Interviewer: What is the starting design, and how does it sit on its target?

Designer: It is a helical minibinder of 84 residues against a bacterial SET domain-containing protein. Nothing here has been made or tested, so the structures and binding effects are all predictions.

Interviewer: The target sequence is: MLVVKTKIKEINGKGIGLIADQEIKKGQPTWVFNSVIDIKVNKKDIPKFAKEFFETYAVDIGKDYVYLNIDNARFKNHSNNPNTKSLGLYKDNIATRDIHVGEEITIDYNEIDVNGVDFNTEN

The starting binder is: SEEDREIIEKFIEDNEIMADVFREAYEFAKETGLLEFFFARLGLFLREQYGFTEEQEEIFFEELGMDAEEFLRAWRKYLAEKNQ

Structure prediction before any mutation:
């Protein structure tokens, strides 16, 4: 779940991006796991009426689980020079530098570990 | 009660960004057919993390513009699908 003020904006034909709508200081949390917003679910537990949606939009994270952000965090784009990072599995995303109002919020997708999510959110 | 409403109003004020995210997520879930998942998770979260009573949940939904009848309808649909 995003924990800073943001908005979404079309980015020069690149699609929708996530934009800072407040000043964000280096080291400030920008994203924190929230079980309402950050949906990890076994494919068997998806209601029949929602199966097509999850098949289309959710990320397959292996072991019969899928993952979906239902807030605007799903619009966060990849960068090879990002301004946020993940502190690890289910750990906060933090700003790696000051982020000003109007700047795009980005992360390196190769550094996000979604495959280890199941043992931290299971019984 | 008026006491419960004051508690919930203070909670929303203290958690403004999370409340805004829940509002946005509700509209997304409504448009995409995910209300049952959203409400099941939101109800559990409020009860387990903050000890909300049923009345406090209803006030919370009302203050965020969420239909409590939509919650109950979504919850019953979710349970029916899960038990198939």

Which parts meet?

Designer: Mostly the binder's second and third helices. The second runs from the target's N-terminal residues, past I37 and I70, to the helix bearing F53. The third lies against target V36 and a hydrophobic patch around P47 and F54, which the binder's fifth helix also borders.

Interviewer: Is complex formation favoured or disfavoured by I17E?

Designer: Strongly disfavoured, in the prediction. Binder I17, in the second helix, rests against target V3, V4 and K5. With glutamate, no reliable binding arrangement emerges. A charge probably suits those valines poorly, even with a lysine nearby.

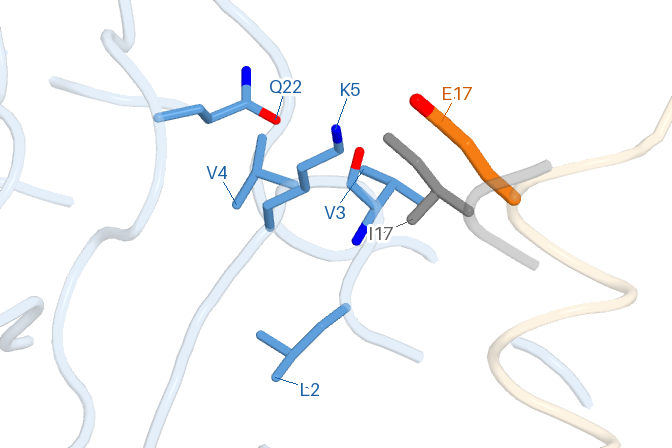
I17E beside target V3, V4 and K5, with the old side chain gray, the new one orange and target residues blue. These views use one predicted model apiece and draw its polar contacts as dashes; the text follows the consensus of the predictions, so the two can differ.

Interviewer: In the model, does F38L tighten or loosen the complex?

Designer: It loosens it greatly. Binder F38, in the third helix, lies against target V36 and I70, and the leucine mutant has no convincing placement. Leucine is still hydrophobic, so the ring's size or flat shape may be what matters.

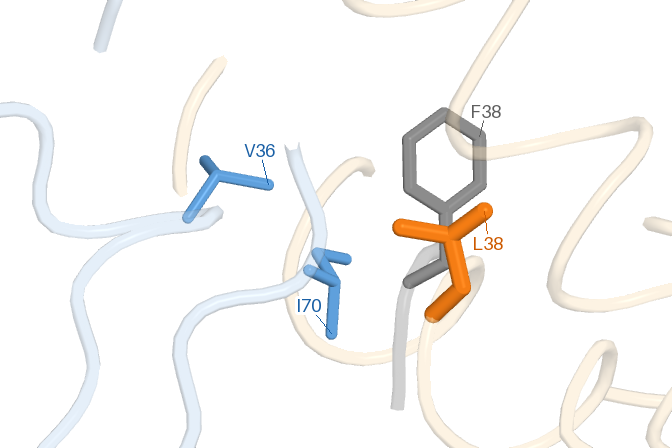
F38L with target V36 and I70.

Interviewer: Does the E24Q mutant lose affinity?

Designer: No, it gains predicted affinity and becomes the current lead. Binder E24, in the second helix, only grazes target N72. Glutamine settles against that residue and hydrogen-bonds to its backbone. An amide can donate a hydrogen bond, which a carboxylate cannot, and it likely sits more comfortably beside target D71. Binder V21 also picks up target L2, and binder F28 and T32 reach target Y57.

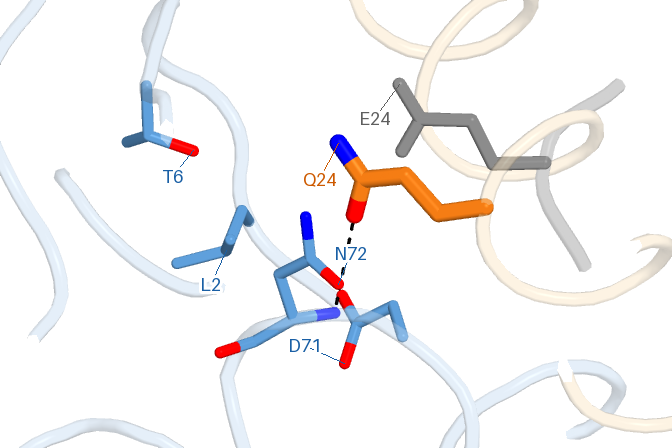
E24Q near target D71 and N72.

Interviewer: What happens to binding if we go with F37R?

Designer: It is predicted to improve, so the current lead is now E24Q+F37R. Binder F37, in the third helix, touches target I39, P47, F49 and F54. Arginine gives up that packing for a hydrogen bond to the backbone of target K40. Binder F28 meanwhile gains target L68 but loses Y57. The long polar side chain seems to find a better partner at the edge of that strand.

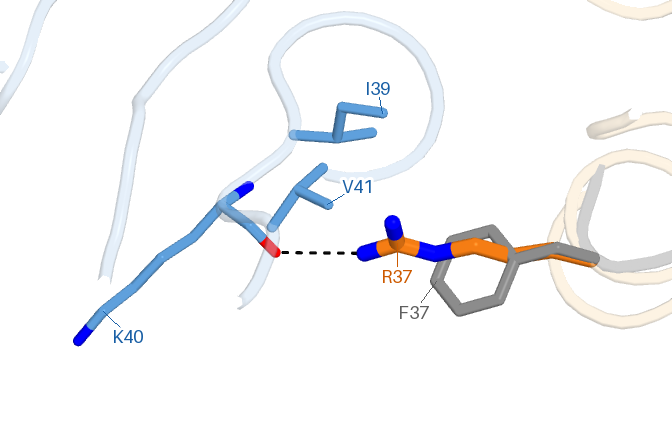
F37R with target I39, K40 and V41, the two designs superimposed.

Interviewer: Does Q24E favour or disfavour the complex?

Designer: It heavily disfavours the modelled complex. Restored glutamate still hydrogen-bonds to target N72, but loses glutamine's backbone bond and its packing on target D71 and N72. Negative charge beside an aspartate may add to the cost.

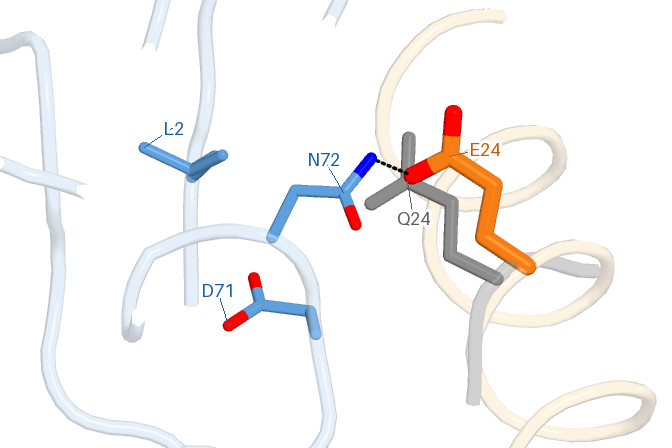
Q24E beside target D71 and N72.

Interviewer: Does Q24M tighten or loosen it?

Designer: It loosens the computed complex considerably, leaving no dependable pose. Methionine has roughly glutamine's length and flexibility, but no amide to offer the backbone of target N72. Reach alone appears insufficient.

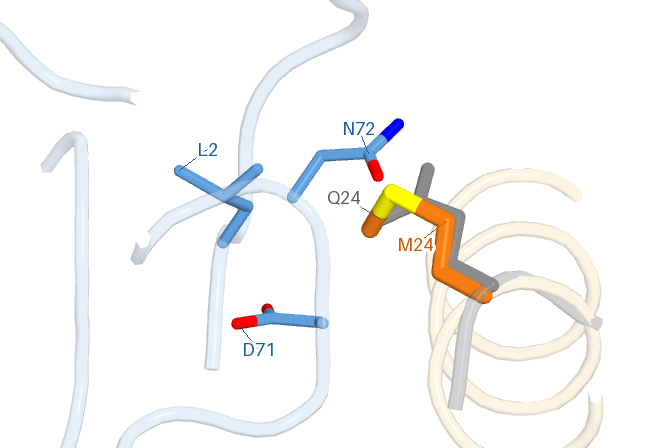
Q24M overlaid on the earlier design, with target D71 and N72.

Interviewer: Does the I17Q mutant lose affinity?

Designer: Yes, much of its predicted affinity goes, and the model cannot place the binder with confidence. Neutral glutamine fares badly just as glutamate does, which suggests that target V3, V4 and K5 need isoleucine's hydrophobic surface and that charge is not the whole problem.

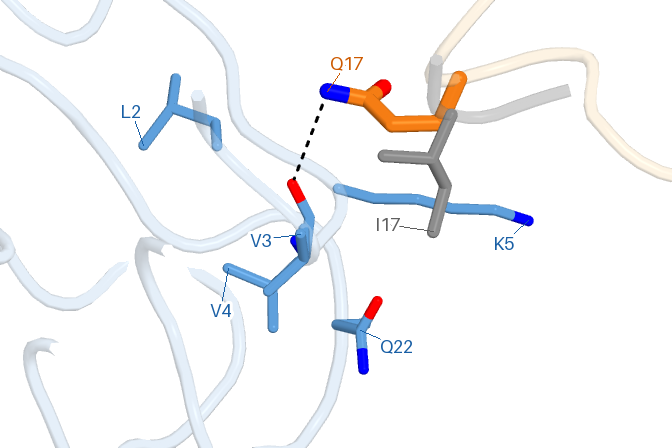
I17Q against target V3, V4 and K5.

Interviewer: What happens with F45W?

Designer: Predicted binding gets much weaker. Binder F45, in the third helix, contacts target V36. Tryptophan keeps that and adds target N34, while binder L34 loses target F54. The larger ring might disturb how the helix sits, but the contacts do not really explain so large a drop.

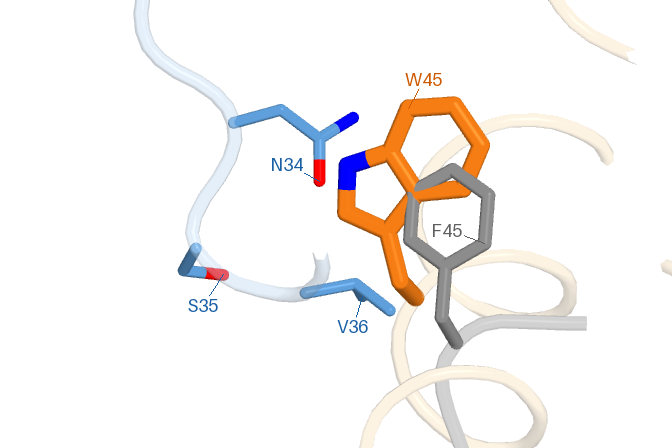
F45W with target N34, S35 and V36.

Interviewer: Is complex formation favoured or disfavoured by T32I?

Designer: Strongly favoured in the model, making E24Q+T32I+F37R the current lead. Binder T32, in the second helix, touches target A50 and F53, whereas isoleucine lies against F53 and F54. Replacing a hydroxyl with hydrocarbon plausibly suits those aromatic rings. Binder F28 also regains target Y57, and binder L34 moves from target F54 to V41.

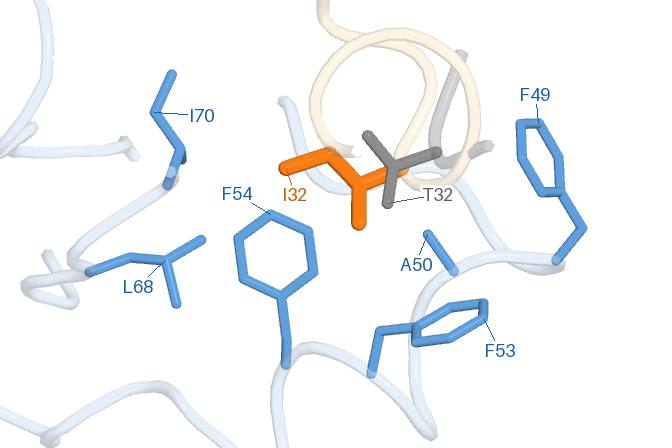
T32I near target A50, F53 and F54.

Interviewer: Does L34F tighten or loosen the modelled complex?

Designer: Neither; it is about the same, and the current lead keeps leucine. Binder L34, in the third helix, touches target V41, and phenylalanine adds P47 and F54. There seems to be room for a ring, but the extra contact brings no clear benefit.

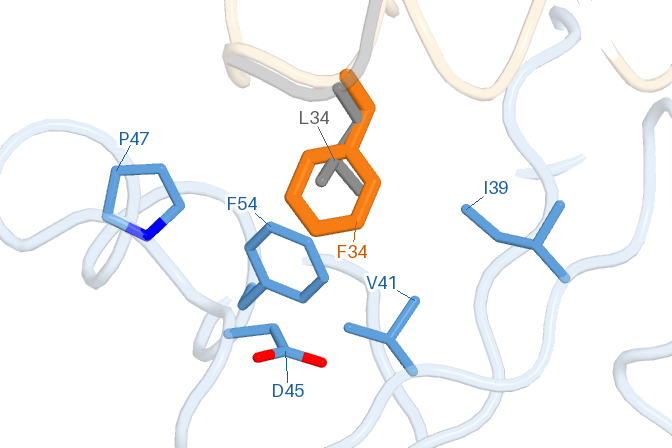
L34F with target V41, P47 and F54.

Interviewer: Does the R37Y mutant lose affinity?

Designer: Yes, the predicted loss is large. Tyrosine trades the backbone bond to target K40 for packing on target I39, P47, F49, A50 and F54. The binder shifts, and its F28 leaves target F53, Y57 and L68. Filling this patch with a ring may cost a better fit elsewhere.

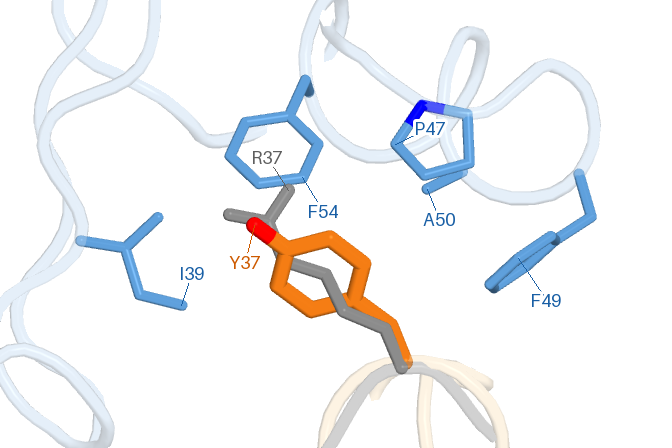
R37Y with target I39, P47, F49, A50 and F54, the two designs superimposed.

Interviewer: And if we go with R37V?

Designer: Binding is expected to get far weaker. Valine makes no lasting contact with the target, so nothing replaces the bond to target K40, and binder L34 loses target V41. Simply avoiding a ring here is apparently not enough; arginine's reach and hydrogen bonding seem to count.

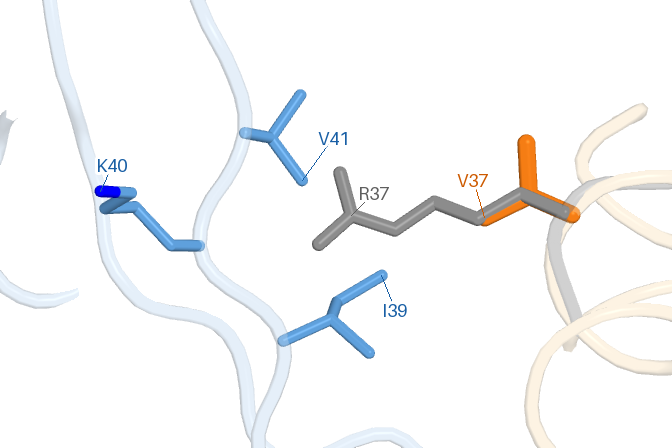
R37V near target I39, K40 and V41.

Interviewer: Is the complex favoured or disfavoured by Q24L?

Designer: Sharply disfavoured in the prediction, with no settled binding mode. Like methionine, leucine cannot hydrogen-bond through its side chain, and it is probably a poor match for the polar target residues D71 and N72.

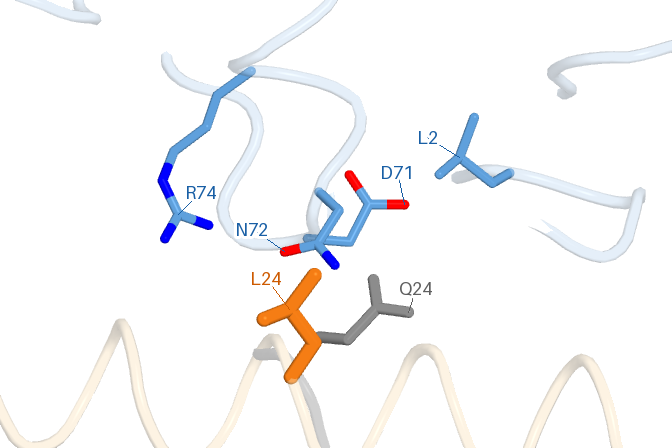
Q24L overlaid on the earlier design, with target D71, N72 and R74.

Interviewer: Does I32V tighten or loosen the complex?

Designer: It loosens it in the model, though not drastically. Valine keeps target F53 and F54 and adds A50, but binder F28 loses target Y57 and binder L34 loses target V41. Both contacts arrived with isoleucine, so its extra carbon may help position the neighbours.

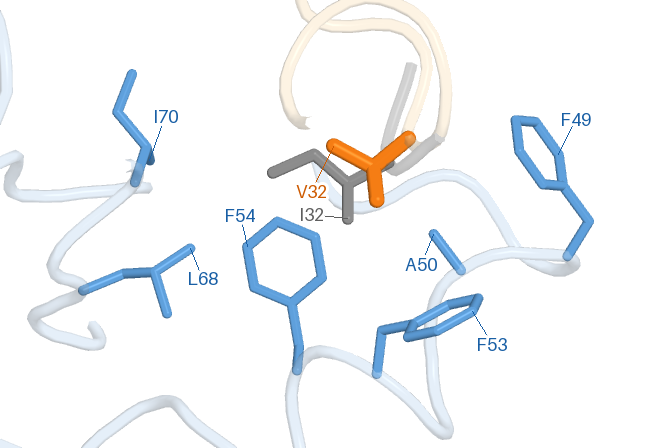
I32V against target A50, F53 and F54.

Interviewer: Does the Q24H mutant lose affinity?

Designer: Yes, a great deal, as computed. Histidine holds no consistent contact where glutamine engages target D71 and N72. Binder V21 also loses target L2, and binder F28 loses target Y57 and L68. Histidine can donate hydrogen bonds, but its rigid ring presumably has the wrong geometry.

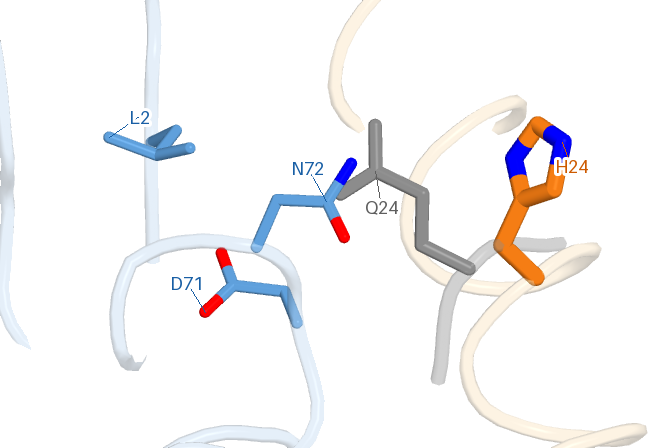
Q24H near target L2, D71 and N72.

Interviewer: What happens to binding with R41T?

Designer: Nothing much is predicted to change, and arginine stays. In the current lead, binder R41 in the third helix only skims target S35, V36 and N123. Threonine just brushes V36, while binder R37 gains target I39. Position 41 appears to contribute little.

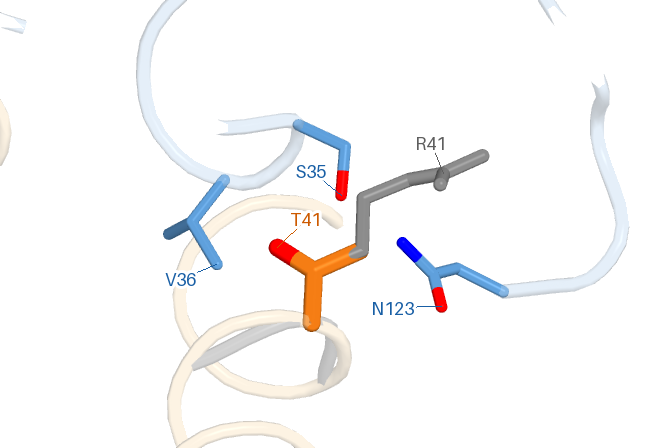
R41T with target S35, V36 and N123.

Interviewer: Does Q24Y favour or disfavour complex formation?

Designer: The model strongly disfavours it. Tyrosine keeps contact with target D71 and hydrogen-bonds to target R74, but abandons N72. Binder E16 loses its salt bridge with target K5, and binder V21 and F28 lose target L2 and Y57, respectively. A bond to a different partner does not seem to compensate.

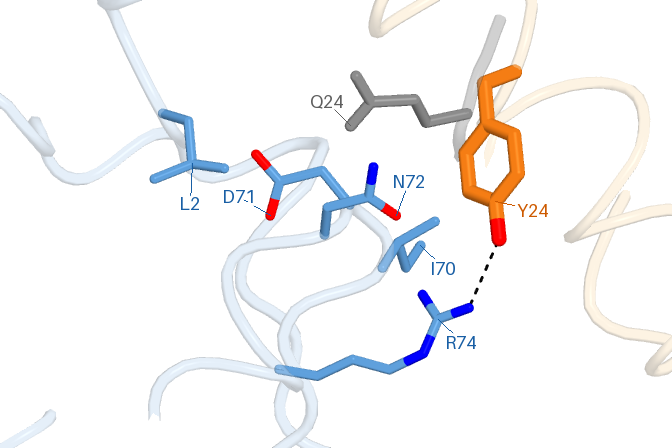
Q24Y with target D71, N72 and R74.

Interviewer: Does V21N tighten or loosen the complex?

Designer: It loosens the predicted complex a lot. Binder V21, in the second helix, nestles among target M1, L2, I37 and D71. Asparagine keeps M1 and hydrogen-bonds to the L2 backbone, but loses the rest, and binder Q24 lets go of target D71 and N72. A polar group in this largely hydrophobic spot may unseat the next helical turn too.

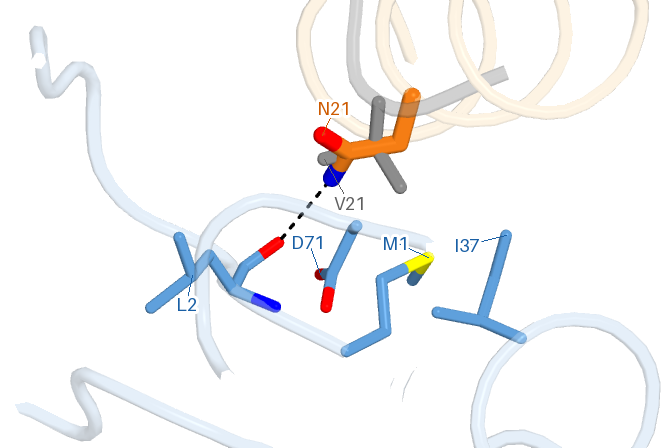
V21N among target M1, L2, I37 and D71.

Interviewer: Does the A25G mutant lose affinity?

Designer: No, predicted affinity is roughly preserved, and the current lead keeps alanine. Binder A25, in the second helix, touches target I70. Glycine only grazes target I37 and I70, while binder F22 regains target V36. The methyl group looks dispensable, although glycine generally makes helices less stable.

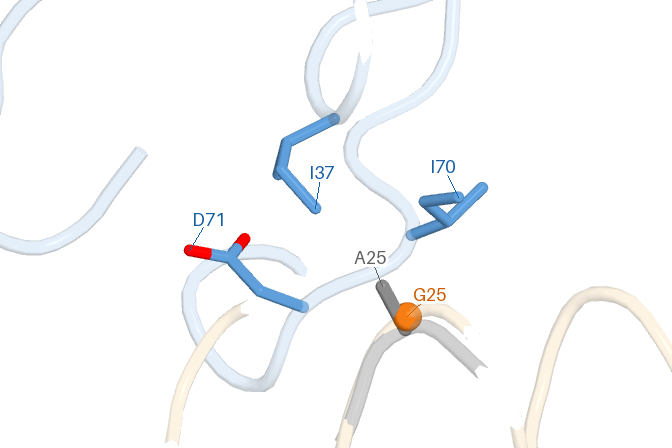
A25G near target I37 and I70.

Interviewer: Which design comes out best overall?

Designer: E24Q+T32I+F37R, which is predicted to bind far better than the start, with a confidently modelled interface. Its sequence is: SEEDREIIEKFIEDNEIMADVFRQAYEFAKEIGLLERFFARLGLFLREQYGFTEEQEEIFFEELGMDAEEFLRAWRKYLAEKNQ

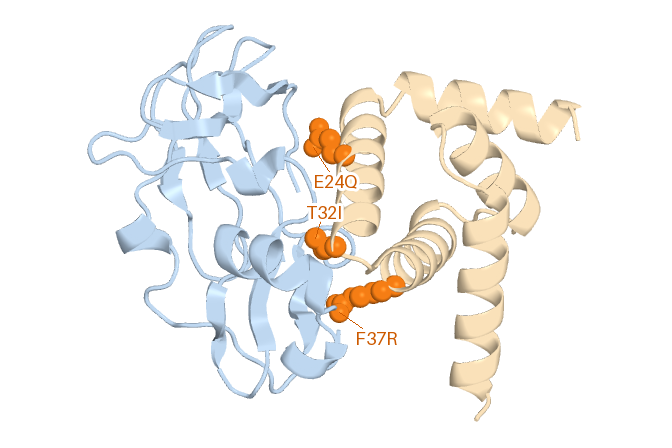
The final complex, with the target pale blue, the binder pale orange and the side chains that differ from the start as orange spheres.

Interviewer: So what does this target want from a binder?

Designer: The predictions favour a hydrophobic face with precisely placed polar side chains. On the binder, I17 and V21 cover the target's N-terminal stretch, and F38 and F45 meet target V36, with F38 also reaching I70. Isoleucine does better than threonine or valine at binder position 32, against target F53 and F54. Binder F28 contacts target F53, Y57, L68, I70 and R74, though no substitution probes it directly.

The favoured polar residues both bond to target backbone: binder Q24 to N72, and binder R37 to K40. Binder positions 25, 34 and 41 tolerate the substitutions tried, without gaining from them.

The models argue against polar residues at binder positions 17 and 21, leucine at 38, tryptophan at 45, aromatics or valine at 37, and acidic, hydrophobic or ring-bearing replacements for Q24. Added contacts alone are a poor guide, since the favoured substitutions suit their local chemistry while keeping the rest of the interface largely in place.